Designing an antibody Fv against a winged helix-turn-helix domain-containing protein

The target is a winged helix-turn-helix domain-containing protein: MSNCETKVLSALKKGMRVTRKTAIQRGWCENLTATISDLRSKGYPIDTVTAKLPEGGSYTRYRLNQAAAS

The starting Fv, numbered sequentially along each chain: VH: QVQLVQSGAEVKETGESLNISCKVSGNSFTDYEISWVRQMPGNGLEWMGRIYPGKNNINYRPSFQGHVTISADKSTSTAYLQWRSLKASDTAMYYCAREGPLGSSSSYVYDPFDIWGQGTMVTVSS VL: EIVMTQSPLTLPVTPGAPASISCRSSQSLVDDDGDNLLDWYLQKPGQSPQLLIYLASKRYSGVPDRFSGSGSGTDFTLKISRVEAEDVGVYYCMQPKAYPDFGQGTRLEIK

This is the structural model for those sequences.
């Protein structure tokens, strides 16, 4: 697992917000979308969660999903 | 006029199952996260986990994972907290709370617990 | 896990006097935008918790201006300029930077 993947996964496991801005500002990754895709391909259940803004528009963040698999 | 209305108080015995509920009215159920917070007798508040019903995305505090199950029913706008086998240490007040976006900025949304249910007292005798 | 430590745990106050509650976190609560991710809640006797302050210093709608929050990084303070009888209850700080952690609570009492 890359250093970027390790840091992203660790943050997700702690319930931290993981966004493009987070990954860039902390020097973890330059391509968060690719990193998330790689983690998903390894079987990590990562959702893209969309929050609606009061004025309209939206933003997204990544979160682990701990729902039981059927 | 958002309201979170919880199911009534429960008196149970060790080993029994339990399902308590939190019905959301006054806003879109799938757009907001619902958290569960425990308050043991004489103690402070303890976050247990949350659900985002729009994706059925669920997270638990590690100490609660495997001990409780969080779920939601979109058709009834209701979130649930469930035990398969209650312990005496599960005696507590349980709150549901909405994580509502407050104070938009150009780059950030902040989601404090802005609306709380009335609480469900669970008493487990051995 | 971020450890949230409040002081004092019990705060007896004369009516009309100021009150000050400290909250310290084991890690910085500053996010990538420079905001301090720290909320304050009040639980009045027999009631559910209610939001008072978010982002360390912003008053929630309907909260009287005698309540103010300040601090940054790991050290935060809630102040009540003149305590009223209705302010009695337990005050909790909480960090939402990771899975939420509450402080142990500060019980405000009228003496």
């Amino acid at each position: 697992m890359s250093n970027c993947e390790t840091k992203v996964l660790s943050a997700l496991k702690k319930g931290m917000r993981v966004t493009r801005k987070t990954a860039i500002q902390r020097g973890w990754c330059e391509n968060l979308t690719a990193t998330i895709s790689d983690l998903r391909s390894k079987g990590y259940p990562i959702d893209t969660v969309t929050a609606k803004l009061p004025e309209g528009g939206s933003y997204t963040r990544y979160r682990l999903n701990q729902a039981a698999a059927s | 006029q958002v309201q979170l209305v919880q199911s009534g108080a429960e008196v149970k015995e060790t080993g029994e199952s339990l399902n308590i509920s939190c019905k959301v009215s006054g806003n879109s159920f799938t757009d907001y996260e619902i958290s569960w917070v425990r308050q043991m007798p004489g103690n402070g508040l303890e976050w247990m986990g949350r659900i985002y019903p729009g994706k059925n995305n669920i997270n638990y505090r590690p100490s609660f994972q495997g001990h409780v199950t969080i779920s939601a029913d979109k058709s009834t706008s209701t979130a649930y907290l469930q035990w398969r086998s209650l312990k005496a240490s599960d005696t507590a007040m349980y709150y549901c709370a909405r994580e509502g976006p407050l104070g938009s900025s150009s780059s950030y949304v902040y989601d404090p617990f802005d609306i709380w249910g009335q609480g469900t007292m669970v008493t487990v005798s051995s | 896990e971020i450890v949230m430590t409040q002081s004092p745990l019990t705060l007896p106050v004369t009516p009309g006097a100021p009150a000050s509650i400290s909250c310290r976190s084991s890690q910085s609560l500053v996010d990538d935008d420079g905001d301090n991710l720290l909320d304050w809640y009040l639980q009045k006797p027999g009631q559910s918790p209610q939001l008072l302050i978010y982002l360390a210093s912003k008053r929630y709608s309907g909260v009287p201006d005698r309540f103010s929050g300040s601090g940054s990084g790991t050290d935060f303070t809630l102040k009540i300029s003149r305590v009223e009888a209705e302010d009695v209850g337990v005050y909790y700080c909480m960090q939402p930077k990771a899975y939420p952690d509450f402080g142990q609570g500060t019980r405000l009492e009228i003496k």

All structures and binding effects described here are computed predictions, and none has been measured.

1. The heavy-chain Tyr52Phe + Lys55Arg + Ile58Tyr mutant should bind the target far less avidly than the starting design. All three positions lie in CDR-H2. Originally, Tyr52 rests on target Val49 and hydrogen-bonds to the backbone of target Thr50, Lys55 bonds to the backbone of target Thr48, and Ile58 lies against target Ala67 while its backbone bonds to target Asn65 and Gln66. The candidate cannot be placed reliably on the target, so its contacts are unknown, and the starting design is kept.

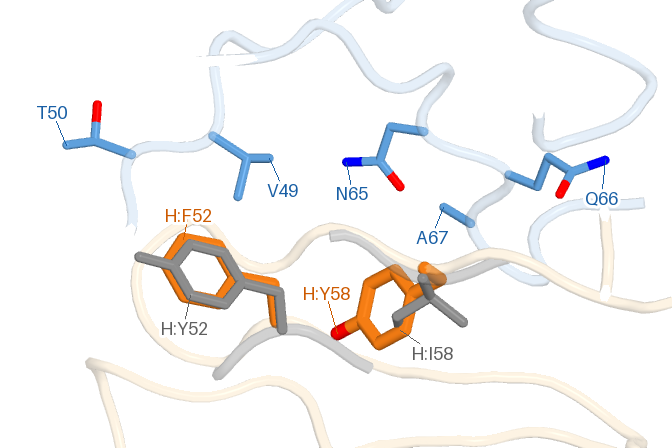
Heavy-chain Ile58Tyr + Tyr52Phe near target Val49, Thr50, Asn65, Gln66 and Ala67, with old side chains gray, new ones orange and target residues blue. These views use one predicted model apiece and draw its polar contacts as dashes; the text follows the consensus of the predictions, so the two can differ.

2. Carrying heavy-chain Asn56His + Tyr108Trp + light-chain Tyr99Asp, the modelled complex appears about as stable as the starting one. Heavy-chain position 56 still bonds to target Asn65, and light-chain position 99 to target Lys14. Both use their backbones, which may explain why the bonds survive new side chains. However, Asp99 gives up the tyrosine's packing against target Lys14 and Gly15, and Trp108 in CDR-H3 loses hold of target Arg17. The mutations are not kept.

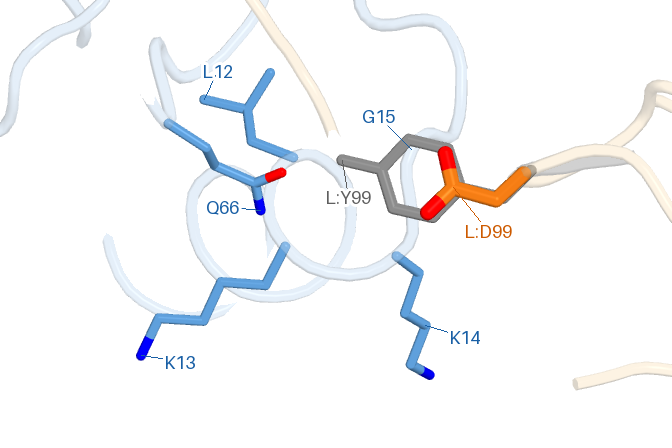
Light-chain Tyr99Asp beside target Lys13, Lys14 and Gly15.

3. For heavy-chain Tyr52Phe + Asn59Arg + Tyr110Leu, the predicted effect on binding is strongly unfavorable. Asn59 in CDR-H2 normally bonds to the backbone of target Leu64, while Tyr110 in CDR-H3 has no stable contact. An arginine at 59 might be repelled by nearby target Arg63, but no dependable complex emerges to show this, and any of the mutations could contribute.

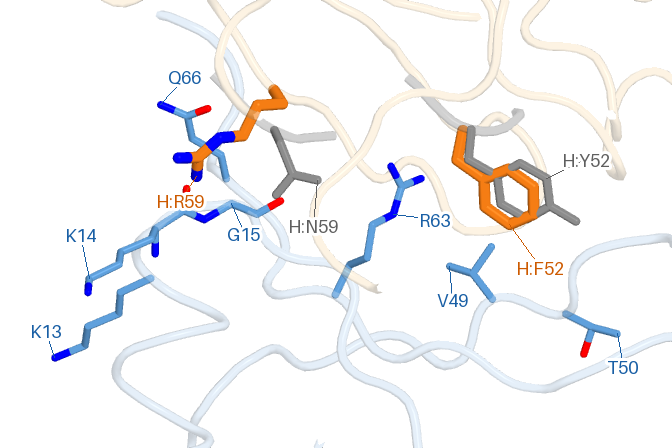
Heavy-chain Asn59Arg + Tyr52Phe with target Lys14, Val49, Thr50, Arg63 and Gln66.

4. With heavy-chain Ser104Leu + light-chain Lys97Val + Ala98Gln, the predicted interaction is essentially undisturbed. Leu104 in CDR-H3 trades a hydrogen bond to target Glu55 for packing against target Pro54. In CDR-L3, Val97 removes a positive charge near target Arg26, and Gln98 lies against target Lys14, which alanine only grazes. Heavy-chain Tyr108 meanwhile stops packing against target Arg17. Gains and losses may cancel, and the starting design stays.

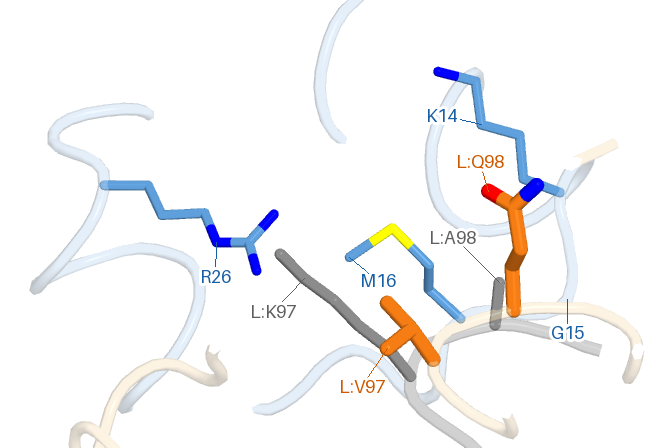
Light-chain Ala98Gln + Lys97Val near target Lys14, Gly15, Met16 and Arg26.

5. Once heavy-chain Glu33Phe + Gly54Lys + Asn56Ser is made, the binder is expected to grip the target far more loosely than the starting design does. Glu33 in CDR-H1 forms a salt bridge with target Arg63, which phenylalanine cannot do. In CDR-H2, Gly54 has no lasting contact, and Asn56 bonds through its backbone. Removing an acid and adding a base plausibly suits this basic surface poorly, though the candidate's placement is too uncertain to confirm it.

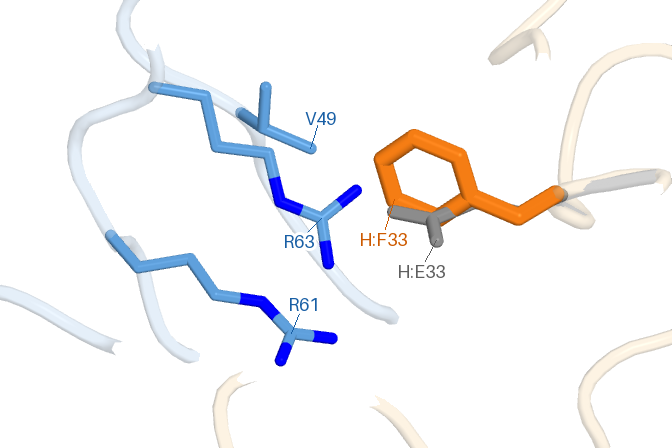
Heavy-chain Glu33Phe, laid onto the earlier design's pose, with target Val49, Arg61 and Arg63.

6. Computationally, the binder carrying light-chain Ala98Glu binds more favorably than the starting design. The CDR-L3 alanine only brushes target Lys14, Gly15 and Met16, whereas glutamate settles against Lys14. Its length and negative charge probably both suit that lysine, although no salt bridge appears. Elsewhere, heavy-chain Asn57 and Asn59 gain hydrogen bonds to target Arg63. As the only change, this mutation earns the credit, and the candidate becomes the best design so far.

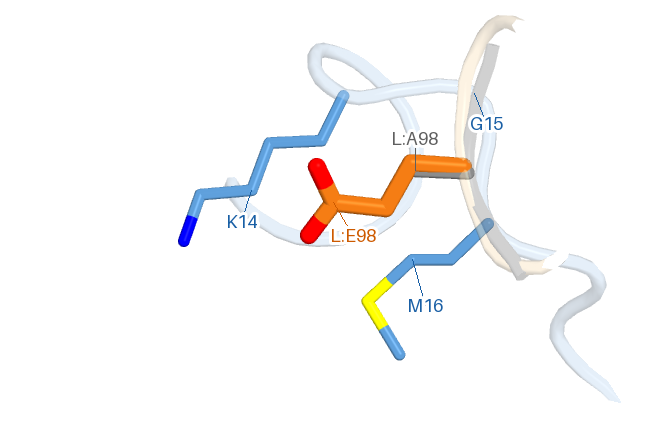
Light-chain Ala98Glu beside target Lys14, Gly15 and Met16.

7. The heavy-chain Ser106His + Tyr108Phe + light-chain Asp33Asn mutant is predicted to bind much as the best design so far does. In CDR-H3, position 106 has no stable contact either way, and the ring at 108 moves from target Tyr59, its partner in that design, to target Arg17. In CDR-L1, Asn33 replaces the salt bridge to target Lys21 with a hydrogen bond, suggesting that a neutral polar group can serve here. None of these mutations is carried forward.

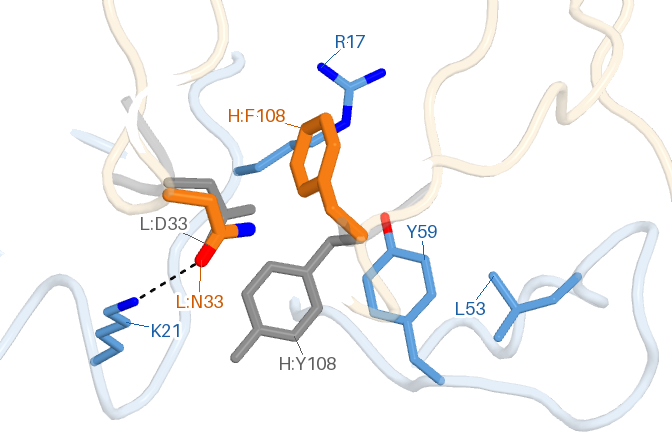
Heavy-chain Tyr108Phe + light-chain Asp33Asn with target Arg17, Lys21, Leu53 and Tyr59.

8. Carrying heavy-chain Asn56His + Asn59His + light-chain Glu98Thr, the modelled complex appears far less stable than that of the best design so far. The mutations replace Asn59, which bonds to target Arg63 and Leu64, and Glu98, which leans on target Lys14. No trustworthy structure shows the new contacts. Since His56 is tolerated in candidate 2, the other two changes are the likelier causes.

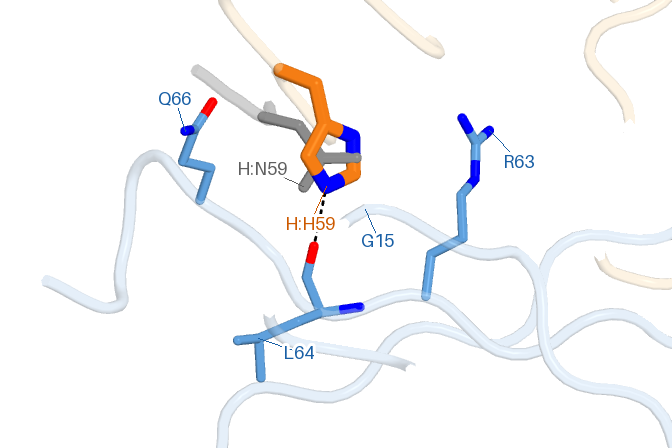
Heavy-chain Asn59His near target Gly15, Arg63, Leu64 and Gln66.

9. For heavy-chain Ile58Leu + Tyr108Leu + light-chain Asp33Tyr, the computed effect on binding is strongly unfavorable. Leu58 preserves isoleucine's contacts, and Leu108 exchanges packing against target Tyr59 for a hydrogen bond from its own backbone. Light-chain Tyr33 bonds to target Thr19 and lies against target Lys21, but the salt bridge is gone. Because asparagine is tolerated there in candidate 7, tyrosine's bulk may matter more than the lost charge, though this mutation is not tested alone.

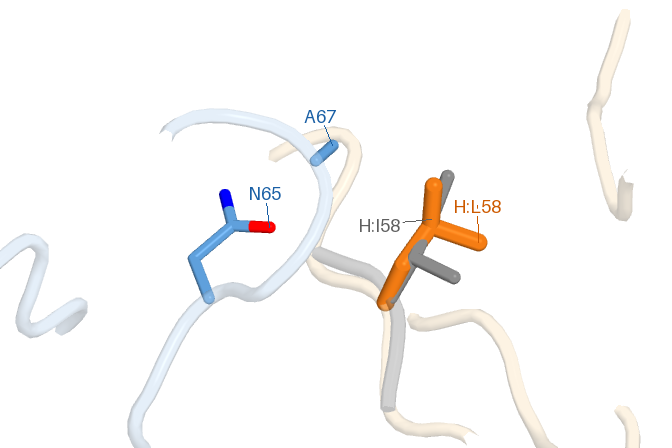
Heavy-chain Ile58Leu beside target Asn65 and Ala67.

10. Due to heavy-chain Glu33Asp + Tyr108Val + Val109Ser, the predicted interaction is reinforced. The shorter Asp33 keeps the salt bridges to target Arg61 and Arg63. In CDR-H3, Val108 still rests on target Tyr59 and adds a backbone hydrogen bond to it. Ser109 gives up valine's packing against target Ala51, Leu53 and Tyr59 to lie against target Arg17, keeping its backbone bond there, and heavy-chain Glu99 gains a salt bridge to that arginine. Smaller side chains may let the loop seat better. All three mutations enter the new best design so far.

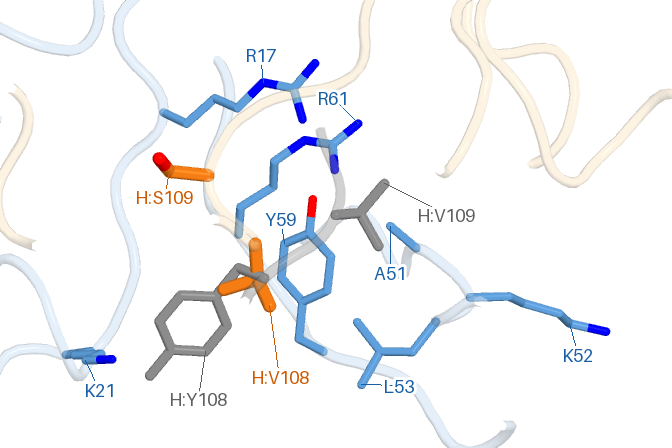
Heavy-chain Tyr108Val + Val109Ser among target Arg17, Ala51, Leu53, Tyr59 and Arg61.

11. Once heavy-chain Tyr52Pro + Pro101Gly + light-chain Tyr99Gln is made, the binder is expected to hold the target far more loosely than the best design so far does. The mutations remove the rings that cover target Val49 and target Lys14 and Gly15, along with a CDR-H3 proline that skims target Lys52 and Pro54. Adding proline to one loop and glycine to another could alter both backbones, but without a reliable bound structure this remains conjecture.

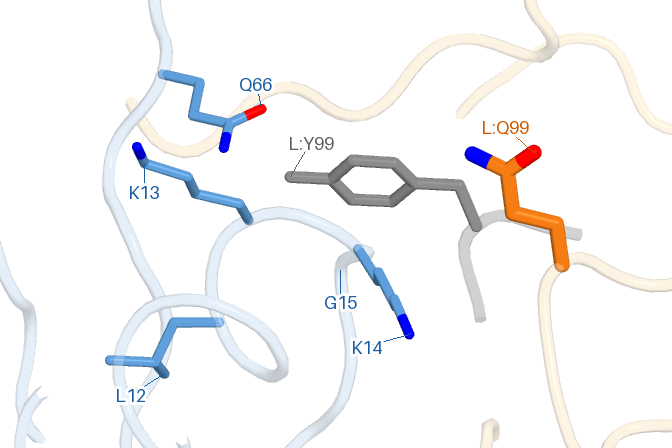
Light-chain Tyr99Gln beside target Lys13, Lys14 and Gly15.

12. Computationally, the binder carrying heavy-chain Asp33Asn + Ile51Thr + Asp111Gly binds much less favorably than the best design so far. Asn33 offers only a hydrogen bond to target Arg63 in place of salt bridges to target Arg61 and Arg63. Gly111 in CDR-H3 loses a salt bridge to target Arg17, and Thr51 in CDR-H2 loses a faint touch on target Arg63. The binder shifts, and heavy-chain Glu99 also parts from target Arg17. Removing acids that face arginines is the likely cost.

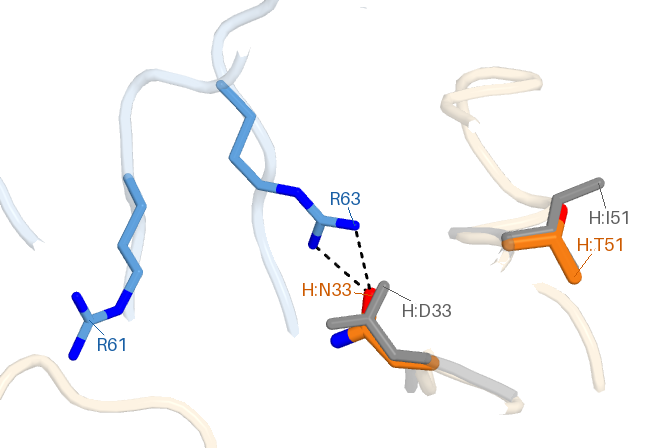
Heavy-chain Asp33Asn + Ile51Thr with target Arg61 and Arg63.

13. The heavy-chain Ser109Tyr mutant is predicted to bind less avidly than the best design so far. Tyrosine keeps the backbone bond to target Arg17, but packs against target Met16 and Arg26 instead and hydrogen-bonds to the latter. Although other contacts also form, heavy-chain Arg50 and Asn59 lose their packing against target Arg63, and Asn59 its bond to it. The large ring may unsettle the wider interface, so new local contacts need not mean a better design.

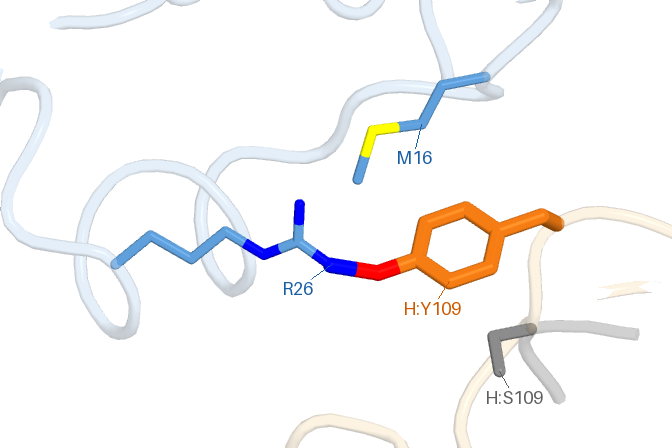
Heavy-chain Ser109Tyr near target Met16 and Arg26, with the old binder laid onto the new pose.

14. Carrying heavy-chain Tyr110Phe, the modelled complex appears far less stable than that of the best design so far. Tyrosine only grazes target Arg17, while phenylalanine, lacking the hydroxyl, settles on target Gly15. As in candidate 13, heavy-chain Asp33 gains a salt bridge to target Arg17, and heavy-chain Arg50 and Asn59 lose contacts with target Arg63. This rearrangement does not readily explain so large a decline.

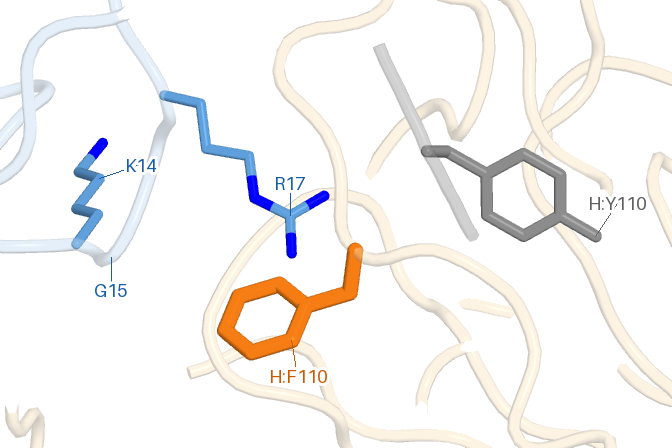
Heavy-chain Tyr110Phe near target Lys14, Gly15 and Arg17, with the old binder laid onto the new pose.

15. For heavy-chain Tyr52Asn + Tyr110Phe + light-chain Leu37Asp, the predicted effect on binding is favorable. Asn52 stays against target Val49 but drops the bond to target Thr50, and heavy-chain Lys55 and Asn57 close in on that valine. Heavy-chain Ser106 gains a backbone bond to target Arg17, while heavy-chain Lys55 and Asn59 release target Thr48 and Arg63, respectively. Phe110 only skims the target, and position 37 in CDR-L1 has no stable contact before or after. Since Tyr110Phe alone is harmful, its companions presumably offset or alter its effect. The whole set enters the new best design so far.

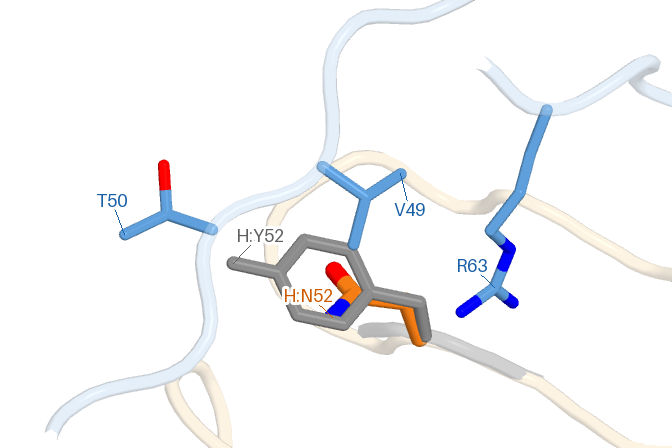
Heavy-chain Tyr52Asn beside target Val49, Thr50 and Arg63.

16. Due to heavy-chain Asn57Ile + Asn59Leu + Ser109Trp, the predicted interaction is severely undermined. In the best design so far, Asn57 bonds to target Asp47, Arg63 and Leu64, Asn59 bonds to target Leu64, and Ser109 fits against target Met16 and Arg17. No credible binding arrangement is found for the candidate. Isoleucine and leucine cannot make side-chain hydrogen bonds, and tryptophan may crowd position 109, so several causes are plausible.

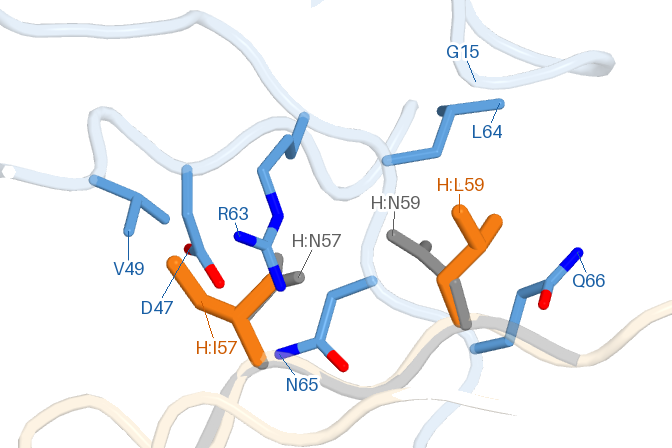
Heavy-chain Asn57Ile + Asn59Leu, laid onto the earlier design's pose, with target Asp47, Val49, Arg63, Leu64 and Asn65.

17. Once heavy-chain Tyr32Ile + Asn59Asp + Ser106Pro is made, the binder is expected to grip the target more loosely than the best design so far does. Ile32 in CDR-H1 loses a glancing contact with target Lys52, and Pro106 keeps the backbone bond to target Arg17. Asp59 gains a salt bridge to target Arg63 but loses the bond to the backbone of target Leu64. The amide, which can donate a hydrogen bond, may be worth more here than a charge, though the other mutations could also be responsible.

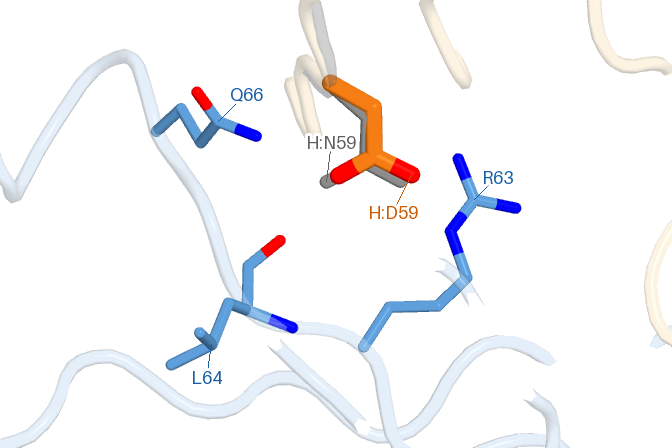
Heavy-chain Asn59Asp near target Arg63, Leu64 and Gln66.

18. Computationally, the binder carrying heavy-chain Asp33Thr + Ser107Thr + light-chain Asp33Glu binds much less favorably than the best design so far. Threonine cannot reproduce the salt bridge from heavy-chain Asp33 to target Arg63. By comparison, Ser107 in CDR-H3 only brushes target Arg17, and light-chain Glu33 retains the charge that pairs with target Lys21. The lost heavy-chain acid is therefore the leading suspect, although the complex is too uncertain to inspect.

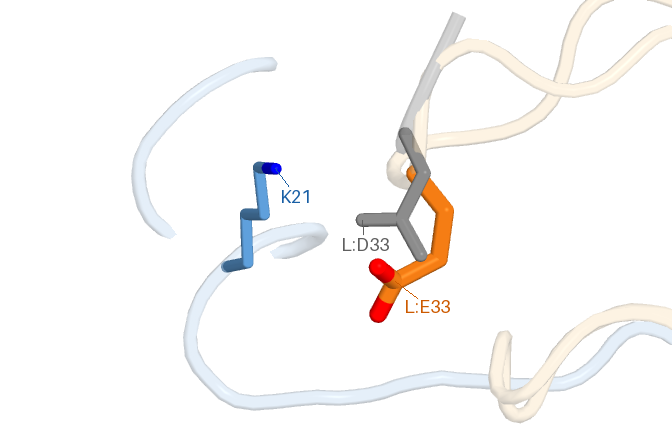
Light-chain Asp33Glu, laid onto the earlier design's pose, with target Lys21.

The best design overall is candidate 15, which is predicted to bind far better than the starting design and has a confidently modelled interface. It carries heavy-chain Glu33Asp + Tyr52Asn + Tyr108Val + Val109Ser + Tyr110Phe and light-chain Leu37Asp + Ala98Glu.

Its sequence is: VH: QVQLVQSGAEVKETGESLNISCKVSGNSFTDYDISWVRQMPGNGLEWMGRINPGKNNINYRPSFQGHVTISADKSTSTAYLQWRSLKASDTAMYYCAREGPLGSSSSVSFDPFDIWGQGTMVTVSS VL: EIVMTQSPLTLPVTPGAPASISCRSSQSLVDDDGDNDLDWYLQKPGQSPQLLIYLASKRYSGVPDRFSGSGSGTDFTLKISRVEAEDVGVYYCMQPKEYPDFGQGTRLEIK

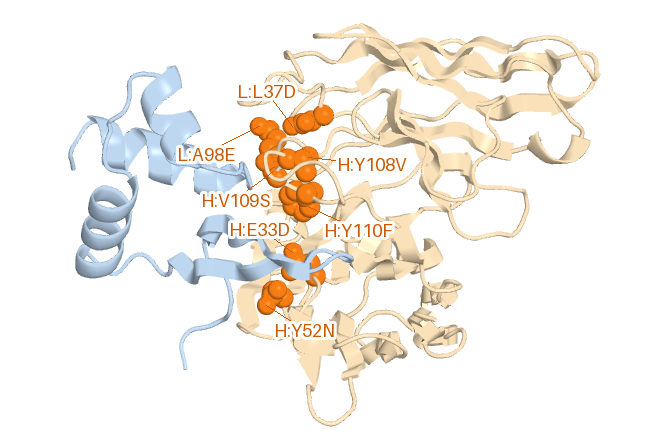
The whole final complex, with the target pale blue, the binder pale orange and the side chains that differ from the start as orange spheres.

Against this target, the predictions favor acids facing its arginines and lysines. In the final design, heavy-chain Asp31, Asp33 and Asp111 pair with target Lys52, Arg63 and Arg61, respectively, and light-chain Asp32 and Asp33 with target Arg26 and Lys21. Light-chain Glu98, beside target Lys14, is the one improvement traced to a single mutation.

In CDR-H2, they favor asparagines at heavy-chain 57 and 59, which hydrogen-bond to the target's backbone, while heavy-chain 56, 58 and neighboring 60 hold target Asn65 and Gln66 through their own backbones. Heavy-chain 52 can cover target Val49 with tyrosine or asparagine. In CDR-H3, the favored combination has compact residues, valine at 108 and serine at 109, near target Arg17 and Arg61.

The predictions argue against removing the acid at heavy-chain 33, replacing heavy-chain Asn57 or Asn59, putting a large aromatic at heavy-chain 109, or making heavy-chain Tyr110Phe by itself. Much of this evidence comes from combined mutations, so each preference is safest in the context where it appears.